The target was the ribonuclease VapC: MYLLDTNVCIALMKGDRRAALQFNRVFPQCYTTSIVVAELYKGVFGSQQIQRNLQALEELTTYLTVESFDLTAAEEFGRIQAELKQLGRPTGEIDALIAAVARSRSAILVTNNTRHFENIAHLQLEDWLKL

The starting binder was this nanobody, numbered sequentially along its chain: DVQLVESGGGLVQPGGSLRLSCAASGFTLGTKASSWFRQAPGKEREFIGAIGKGSPPTYYAVSEKGRFTISRDNSKNTLYLQMNSLRPEDTAVYYCAAVRRPPYSGGPGPDVYWGQGTLVTVSS

The predicted pose of the binder on its target:
Amino acid sequence: MYLLDTNVCIALMKGDRRAALQFNRVFPQCYTTSIVVAELYKGVFGSQQIQRNLQALEELTTYLTVESFDLTAAEEFGRIQAELKQLGRPTGEIDALIAAVARSRSAILVTNNTRHFENIAHLQLEDWLKL
Amino acid sequence: DVQLVESGGGLVQPGGSLRLSCAASGFTLGTKASSWFRQAPGKEREFIGAIGKGSPPTYYAVSEKGRFTISRDNSKNTLYLQMNSLRPEDTAVYYCAAVRRPPYSGGPGPDVYWGQGTLVTVSS
């Protein structure tokens, strides 16, 4: 199971070849989360070309299962935040919510911002945008 | 139980056509994204394309170059792959795949259901 973060979803919507190659390799095991989709909608409605960008986002969500932030992910979020507090290594709340979905499902989190997640234990990461 | 069964494979001459079928049982195809893959002898499994859940849009790998068409018949709960202008390099076992029910916490169970595959041989 591969959970795509916001930047990877944007890369797919823009036709990035590196992202597309990896997406094709592991499709249909590719997922995203409602938290990522919320960030994508924020980008769409803040853009200069709302209708074009909305259509691109809706097409992407036809192929991806969107994982809800459920009670199991909520518990995992609390565990992650407690672990990070004990380390003195804060992570942004949105990143921690995404990580909680990924870790609660034993998913690989796909991100080009691996530094944002490196202090979260038991979370597998892949970077699809490096060469 | 969820089951995917491919059929329609066989021997075909270069330039010929075949239509593959993937019959699903235990779930409704139209509620899931579904896809076709192939695996040639000694090679890794290759993505062909997908059809979205509840939607007519299809997505294809760049390498197929418009020779293949994916469709779904919801009344028969069946996914199709129409292959035209077949070449010897299209020789492979063809698999359909469907996403398991929306993931939930707890289980290490499979994320994807696969069929057993159907062999397509393109040879003069």

Every structure and every effect on binding here was computed, not measured.

The first mutant carried P103N, in CDR3, and its predicted binding was essentially unchanged. The binder's Pro103 had rested against the target's Met1 and Tyr31, whereas asparagine found no lasting partner, so those contacts were probably worth little. The starting design remained the incumbent, the best so far.

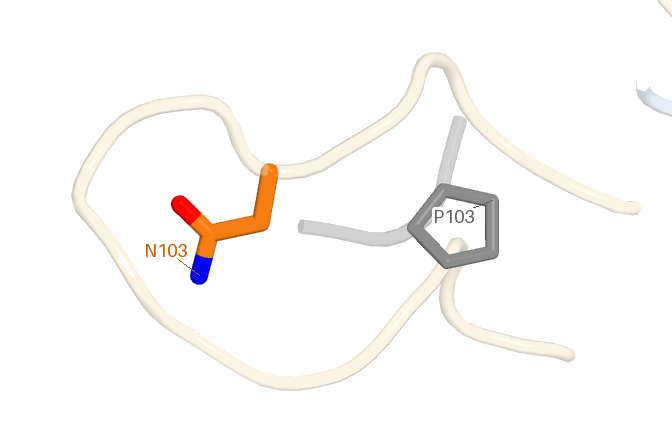
P103N, with the old binder laid onto the new pose, the old side chain gray and the new one orange; target residues, blue in close-ups, are too distant to appear. Each close-up shows one of several predicted models, with close polar atoms joined by dashes; some don't hold up in repeat predictions, and the text doesn't count them.

Next came A33H in CDR1 with S55R in CDR2, and predicted binding was reduced. Ala33 had touched the target's Tyr63, while Ser55 had no steady contact. The mutant could not be placed reliably on the target; histidine may have crowded Tyr63, but either change could have been responsible.

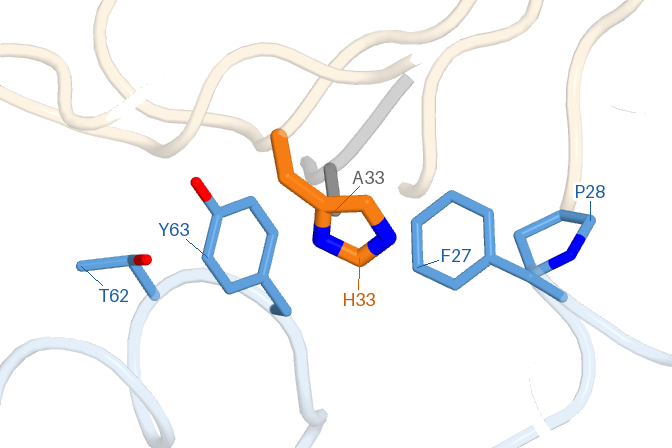
A33H beside the target's Phe27, Pro28, Thr62 and Tyr63.

V112M, in CDR3, was expected to give a weaker binder. Valine had sat against the target's Pro28 and Gln29, and with methionine no dependable pose emerged. Perhaps a short, branched side chain fitted that surface better than a long, flexible one.

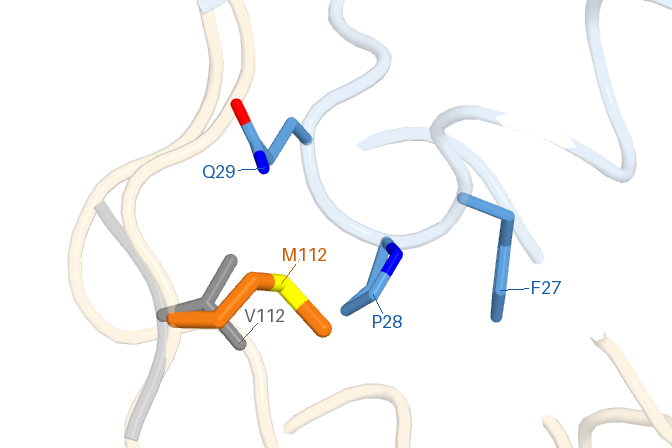
V112M laid onto the incumbent's pose, near the target's Phe27, Pro28 and Gln29.

With G52M, in CDR2, the nanobody was predicted to bind far more weakly. Gly52 had only grazed the target's Thr62 and Tyr63, and the mutant's placement was uncertain. Glycine lets a backbone approach a surface closely, so there may have been no room for a large side chain.

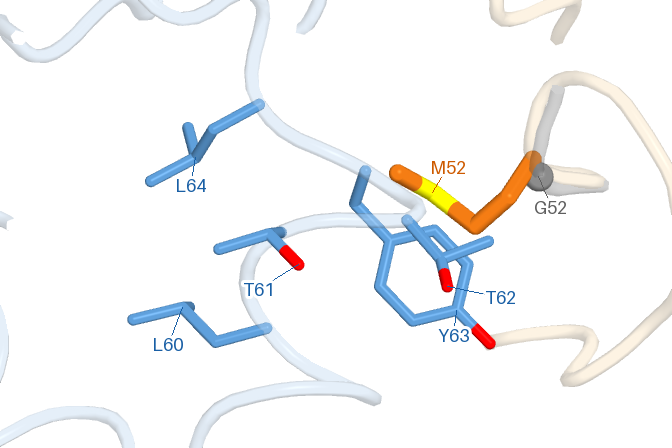
G52M laid onto the incumbent's pose, alongside target residues Leu60 to Leu64.

The CDR3 change R100G greatly improved predicted binding. Neither arginine nor glycine had a steady contact with the target, although the binder's Ala33 now reached the target's Phe27. That hardly explained so large an effect; possibly shedding a bulky, charged side chain let the loop settle differently. This mutant became the incumbent.

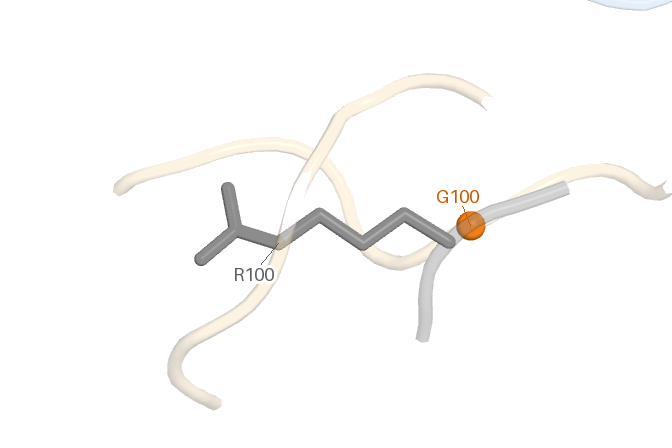
R100G, with no target residue close enough to be drawn.

On that background, A33L and S34W in CDR1 were predicted to destabilize the complex severely. Ala33 had nestled against the target's Phe27 and Tyr63, with Ser34 just brushing Phe27. Enlarging both may have overfilled the space beside those rings, though the mutant yielded no trustworthy pose to check.

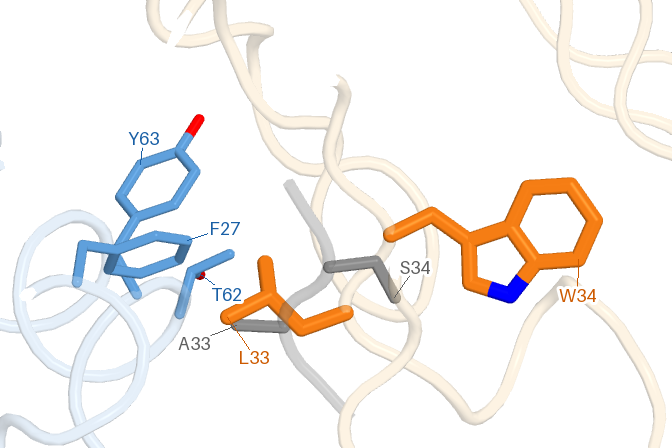
A33L and S34W with the target's Phe27, Thr62 and Tyr63.

G52Y was expected to make a much weaker binder. The incumbent's glycine lay at the edge of the target's Thr62 and Tyr63, and tyrosine, like methionine, left the binding mode unresolved. An aromatic ring and a flexible chain had fared alike, which suggested a lack of space or a need for glycine's backbone freedom.

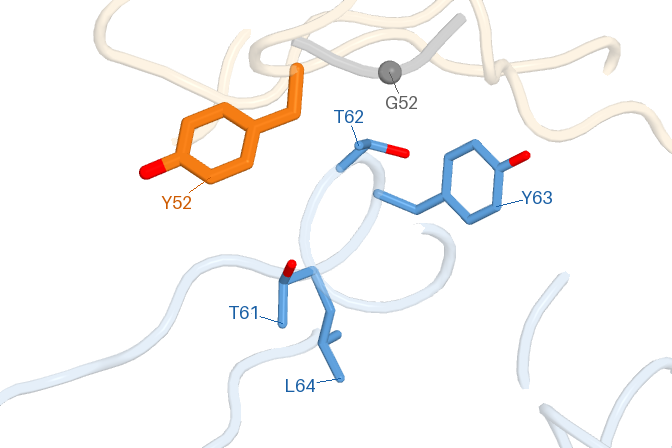
G52Y beside target residues Thr61 to Leu64.

The next mutant paired I51K in CDR2 with V112S in CDR3, and predicted binding was sharply reduced. Ile51 had skimmed the target's Tyr63, and Val112 had leaned on its Pro28 and Gln29. Both changes traded a hydrophobic side chain for a polar one, plausibly costing packing, but no convincing pose emerged and their effects could not be separated.

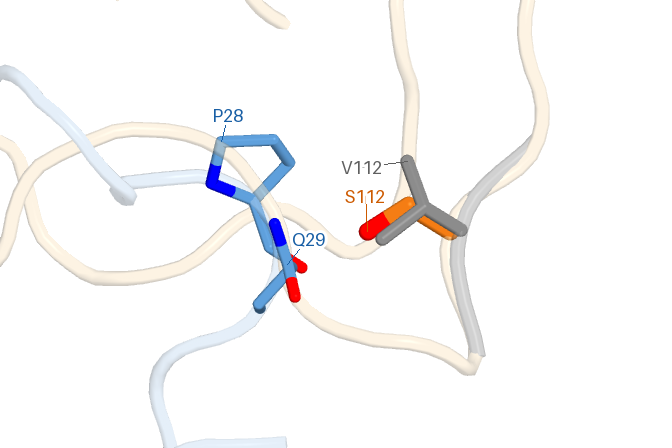
V112S laid onto the incumbent's pose, next to the target's Pro28 and Gln29.

K32F in CDR1 and G106S in CDR3 together gave a mutant predicted to bind far more tightly. Neither position had a steady contact with the target, before or after. Instead the pose shifted: the binder's Arg101 came against the target's Glu67 and formed a salt bridge, while also nearing the target's like-charged Arg105, and the binder's Val112 lost touch with Gln29. The benefit was presumably indirect, perhaps through that salt bridge, and could not be assigned to either change alone. Both were carried forward in the new incumbent.

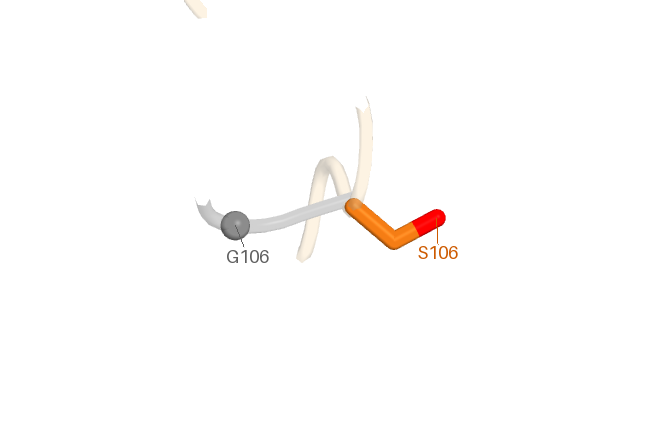
G106S, with no target residue near enough to show.

Then came I51M in CDR2 with G109H in CDR3, a pair predicted to stabilize the complex. Methionine, like isoleucine, only brushed the target's Tyr63. Gly109 had scarcely reached the target's Glu67 and Arg105, but histidine settled among its Met1, Tyr31, Arg105 and Ala107, hydrogen bonding to Tyr31 and to the backbone of Arg105. The binder's Arg101 lost its packing against Glu67 but kept the salt bridge. A ring able both to pack and to hydrogen bond seemed well suited to this partly polar patch, although histidine was not tested alone. This mutant took over as the incumbent.

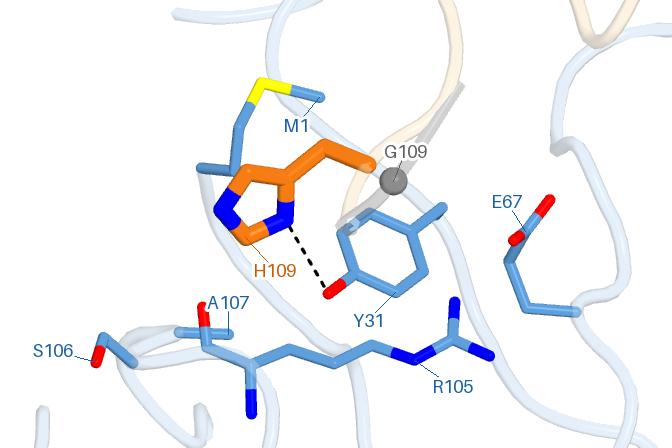
G109H among the target's Met1, Tyr31, Glu67, Arg105, Ser106 and Ala107.

Combining A33V with H109G greatly reduced predicted binding. Valine kept alanine's contacts with the target's Phe27 and Tyr63, whereas glycine gave up the histidine's packing and hydrogen bonds. Elsewhere, the binder's Val62 met the target's Ala20 and Leu21, while its Ala50 and Ala97 parted from Tyr63 and Pro28, respectively. The result fitted an important role for His109, though extra bulk at position 33 may also have mattered.

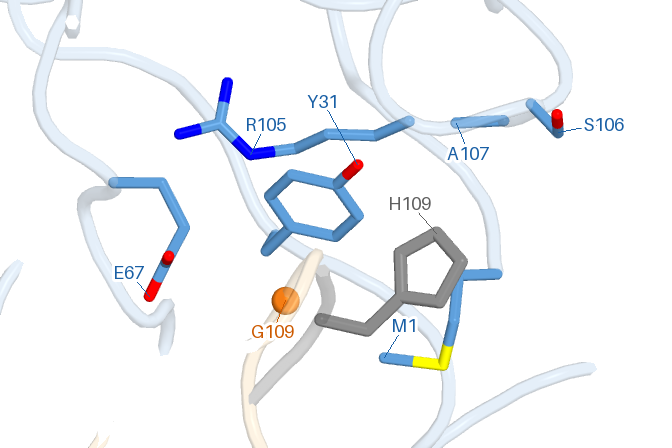
H109G with the target's Met1, Tyr31, Glu67 and Arg105 to Ala107.

The CDR2 mutant K53W was predicted to bind much more weakly. Tryptophan preserved lysine's hydrogen bonds to the backbone of the target's Thr61 and Thr62, as well as its packing against Thr62, so the local contacts did not explain the loss. Farther away, the binder's Phe37 gained the target's Phe27, while its Ala33 lost Phe27 and its Ala97 lost Pro28. The large ring may have altered how the nanobody sat, or the positive charge may have been useful.

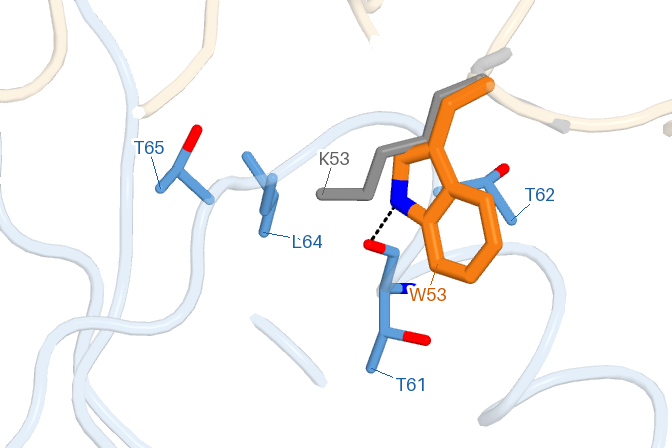
K53W beside the target's Thr61, Thr62, Leu64 and Thr65.

V99D and R101N, both in CDR3, were predicted to destabilize the complex greatly. Val99 had rested on the target's Pro28, and Arg101 had supplied the salt bridge to Glu67. No reliable pose was obtained, but placing a carboxylate against proline and removing the charge that paired with Glu67 were both plausible costs.

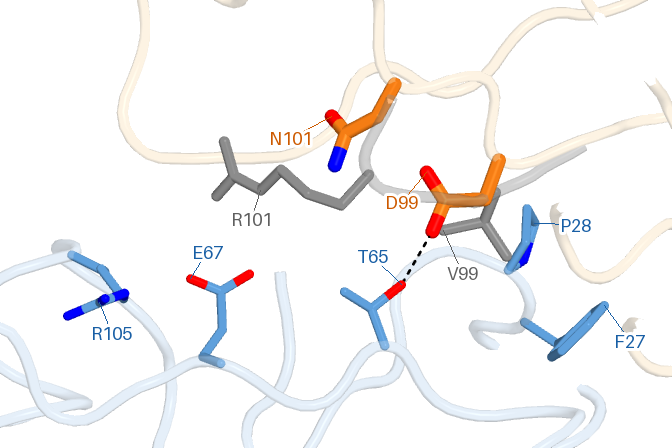
V99D and R101N with the target's Phe27, Pro28, Thr65, Glu67 and Arg105.

A mutant with V99K and V112I was expected to be a weaker binder. Lys99 kept the contact with the target's Pro28, added one with Phe27, and hydrogen bonded to the backbone of Phe27, Cys30 and Tyr63. Ile112 retained the target's Met1 and Pro28 and added Gln29, and the binder's Arg101 packed against Glu67 again. These added contacts did not account for the outcome; one possibility was that stripping water from the lysine cost more than its hydrogen bonds repaid.

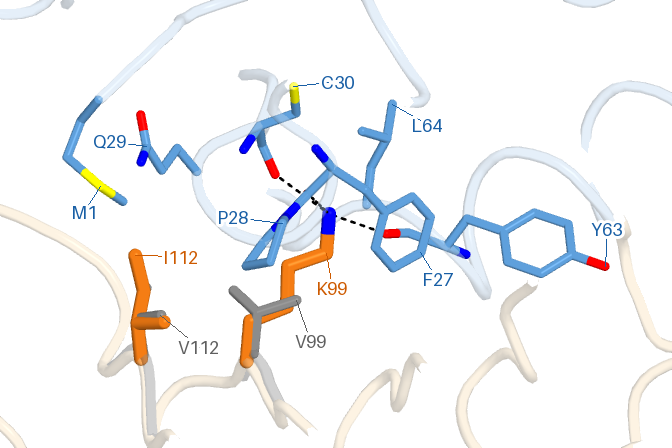
V99K and V112I near the target's Met1, Phe27 to Cys30, Tyr63 and Leu64.

With A50Y, in CDR2, predicted binding was reduced. Alanine had fitted against the target's Phe27 and Tyr63; tyrosine kept both and reached Phe23, and the binder's Val99 gained Phe27. However, the binder's Phe47, Tyr59 and Ala97 lost their respective contacts with Phe27, Tyr63 and Pro28. The new ring apparently took its place at its neighbours' expense, and the incumbent stood.

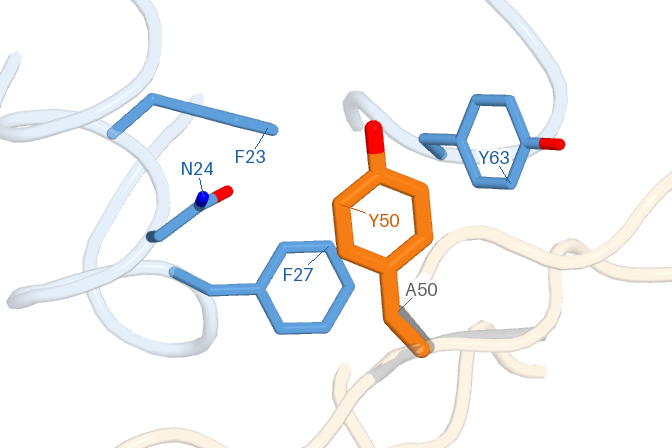
A50Y among the target's Phe23, Asn24, Phe27 and Tyr63.

The best design of the series thus carried K32F, I51M, R100G, G106S and G109H, and was predicted to bind far more tightly than the start. Its sequence was: DVQLVESGGGLVQPGGSLRLSCAASGFTLGTFASSWFRQAPGKEREFIGAMGKGSPPTYYAVSEKGRFTISRDNSKNTLYLQMNSLRPEDTAVYYCAAVGRPPYSSGPHPDVYWGQGTLVTVSS

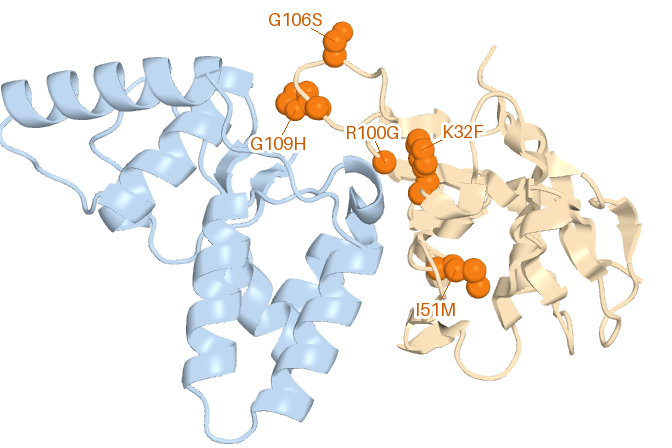
The whole final complex, with the target pale blue, the binder pale orange and the side chains that differ from the start as orange spheres.

So what did this target want from a binder? The predictions favored a close, largely nonpolar fit around the target's Phe27, Pro28 and Tyr63. The binder supplied it through small residues, Ala33, Ser35, Ala50 and Ala97, along with Val99, Val112 and the framework aromatics Phe37, Phe47 and Trp114. In CDR2, Lys53 hydrogen bonded to the target's backbone at Thr61 and Thr62, and Tyr59 to the target's Asn24.

In CDR3, the favored designs had an arginine at 101 paired with the target's Glu67, and a histidine at 109 packing and hydrogen bonding beside its Tyr31 and Arg105. Positions without direct contact mattered too: glycine was preferred to arginine at 100, and Phe32 and Ser106 were favored as a pair.

The predictions argued against large side chains at binder positions 50 and 52, tryptophan at 53 and methionine at 112. Less certainly, since the changes came in pairs, they also disfavored enlarging Ala33, putting a charge at 99 or making 112 polar. Around Phe27 and Pro28, they favored keeping side chains compact, even when larger ones offered more contacts.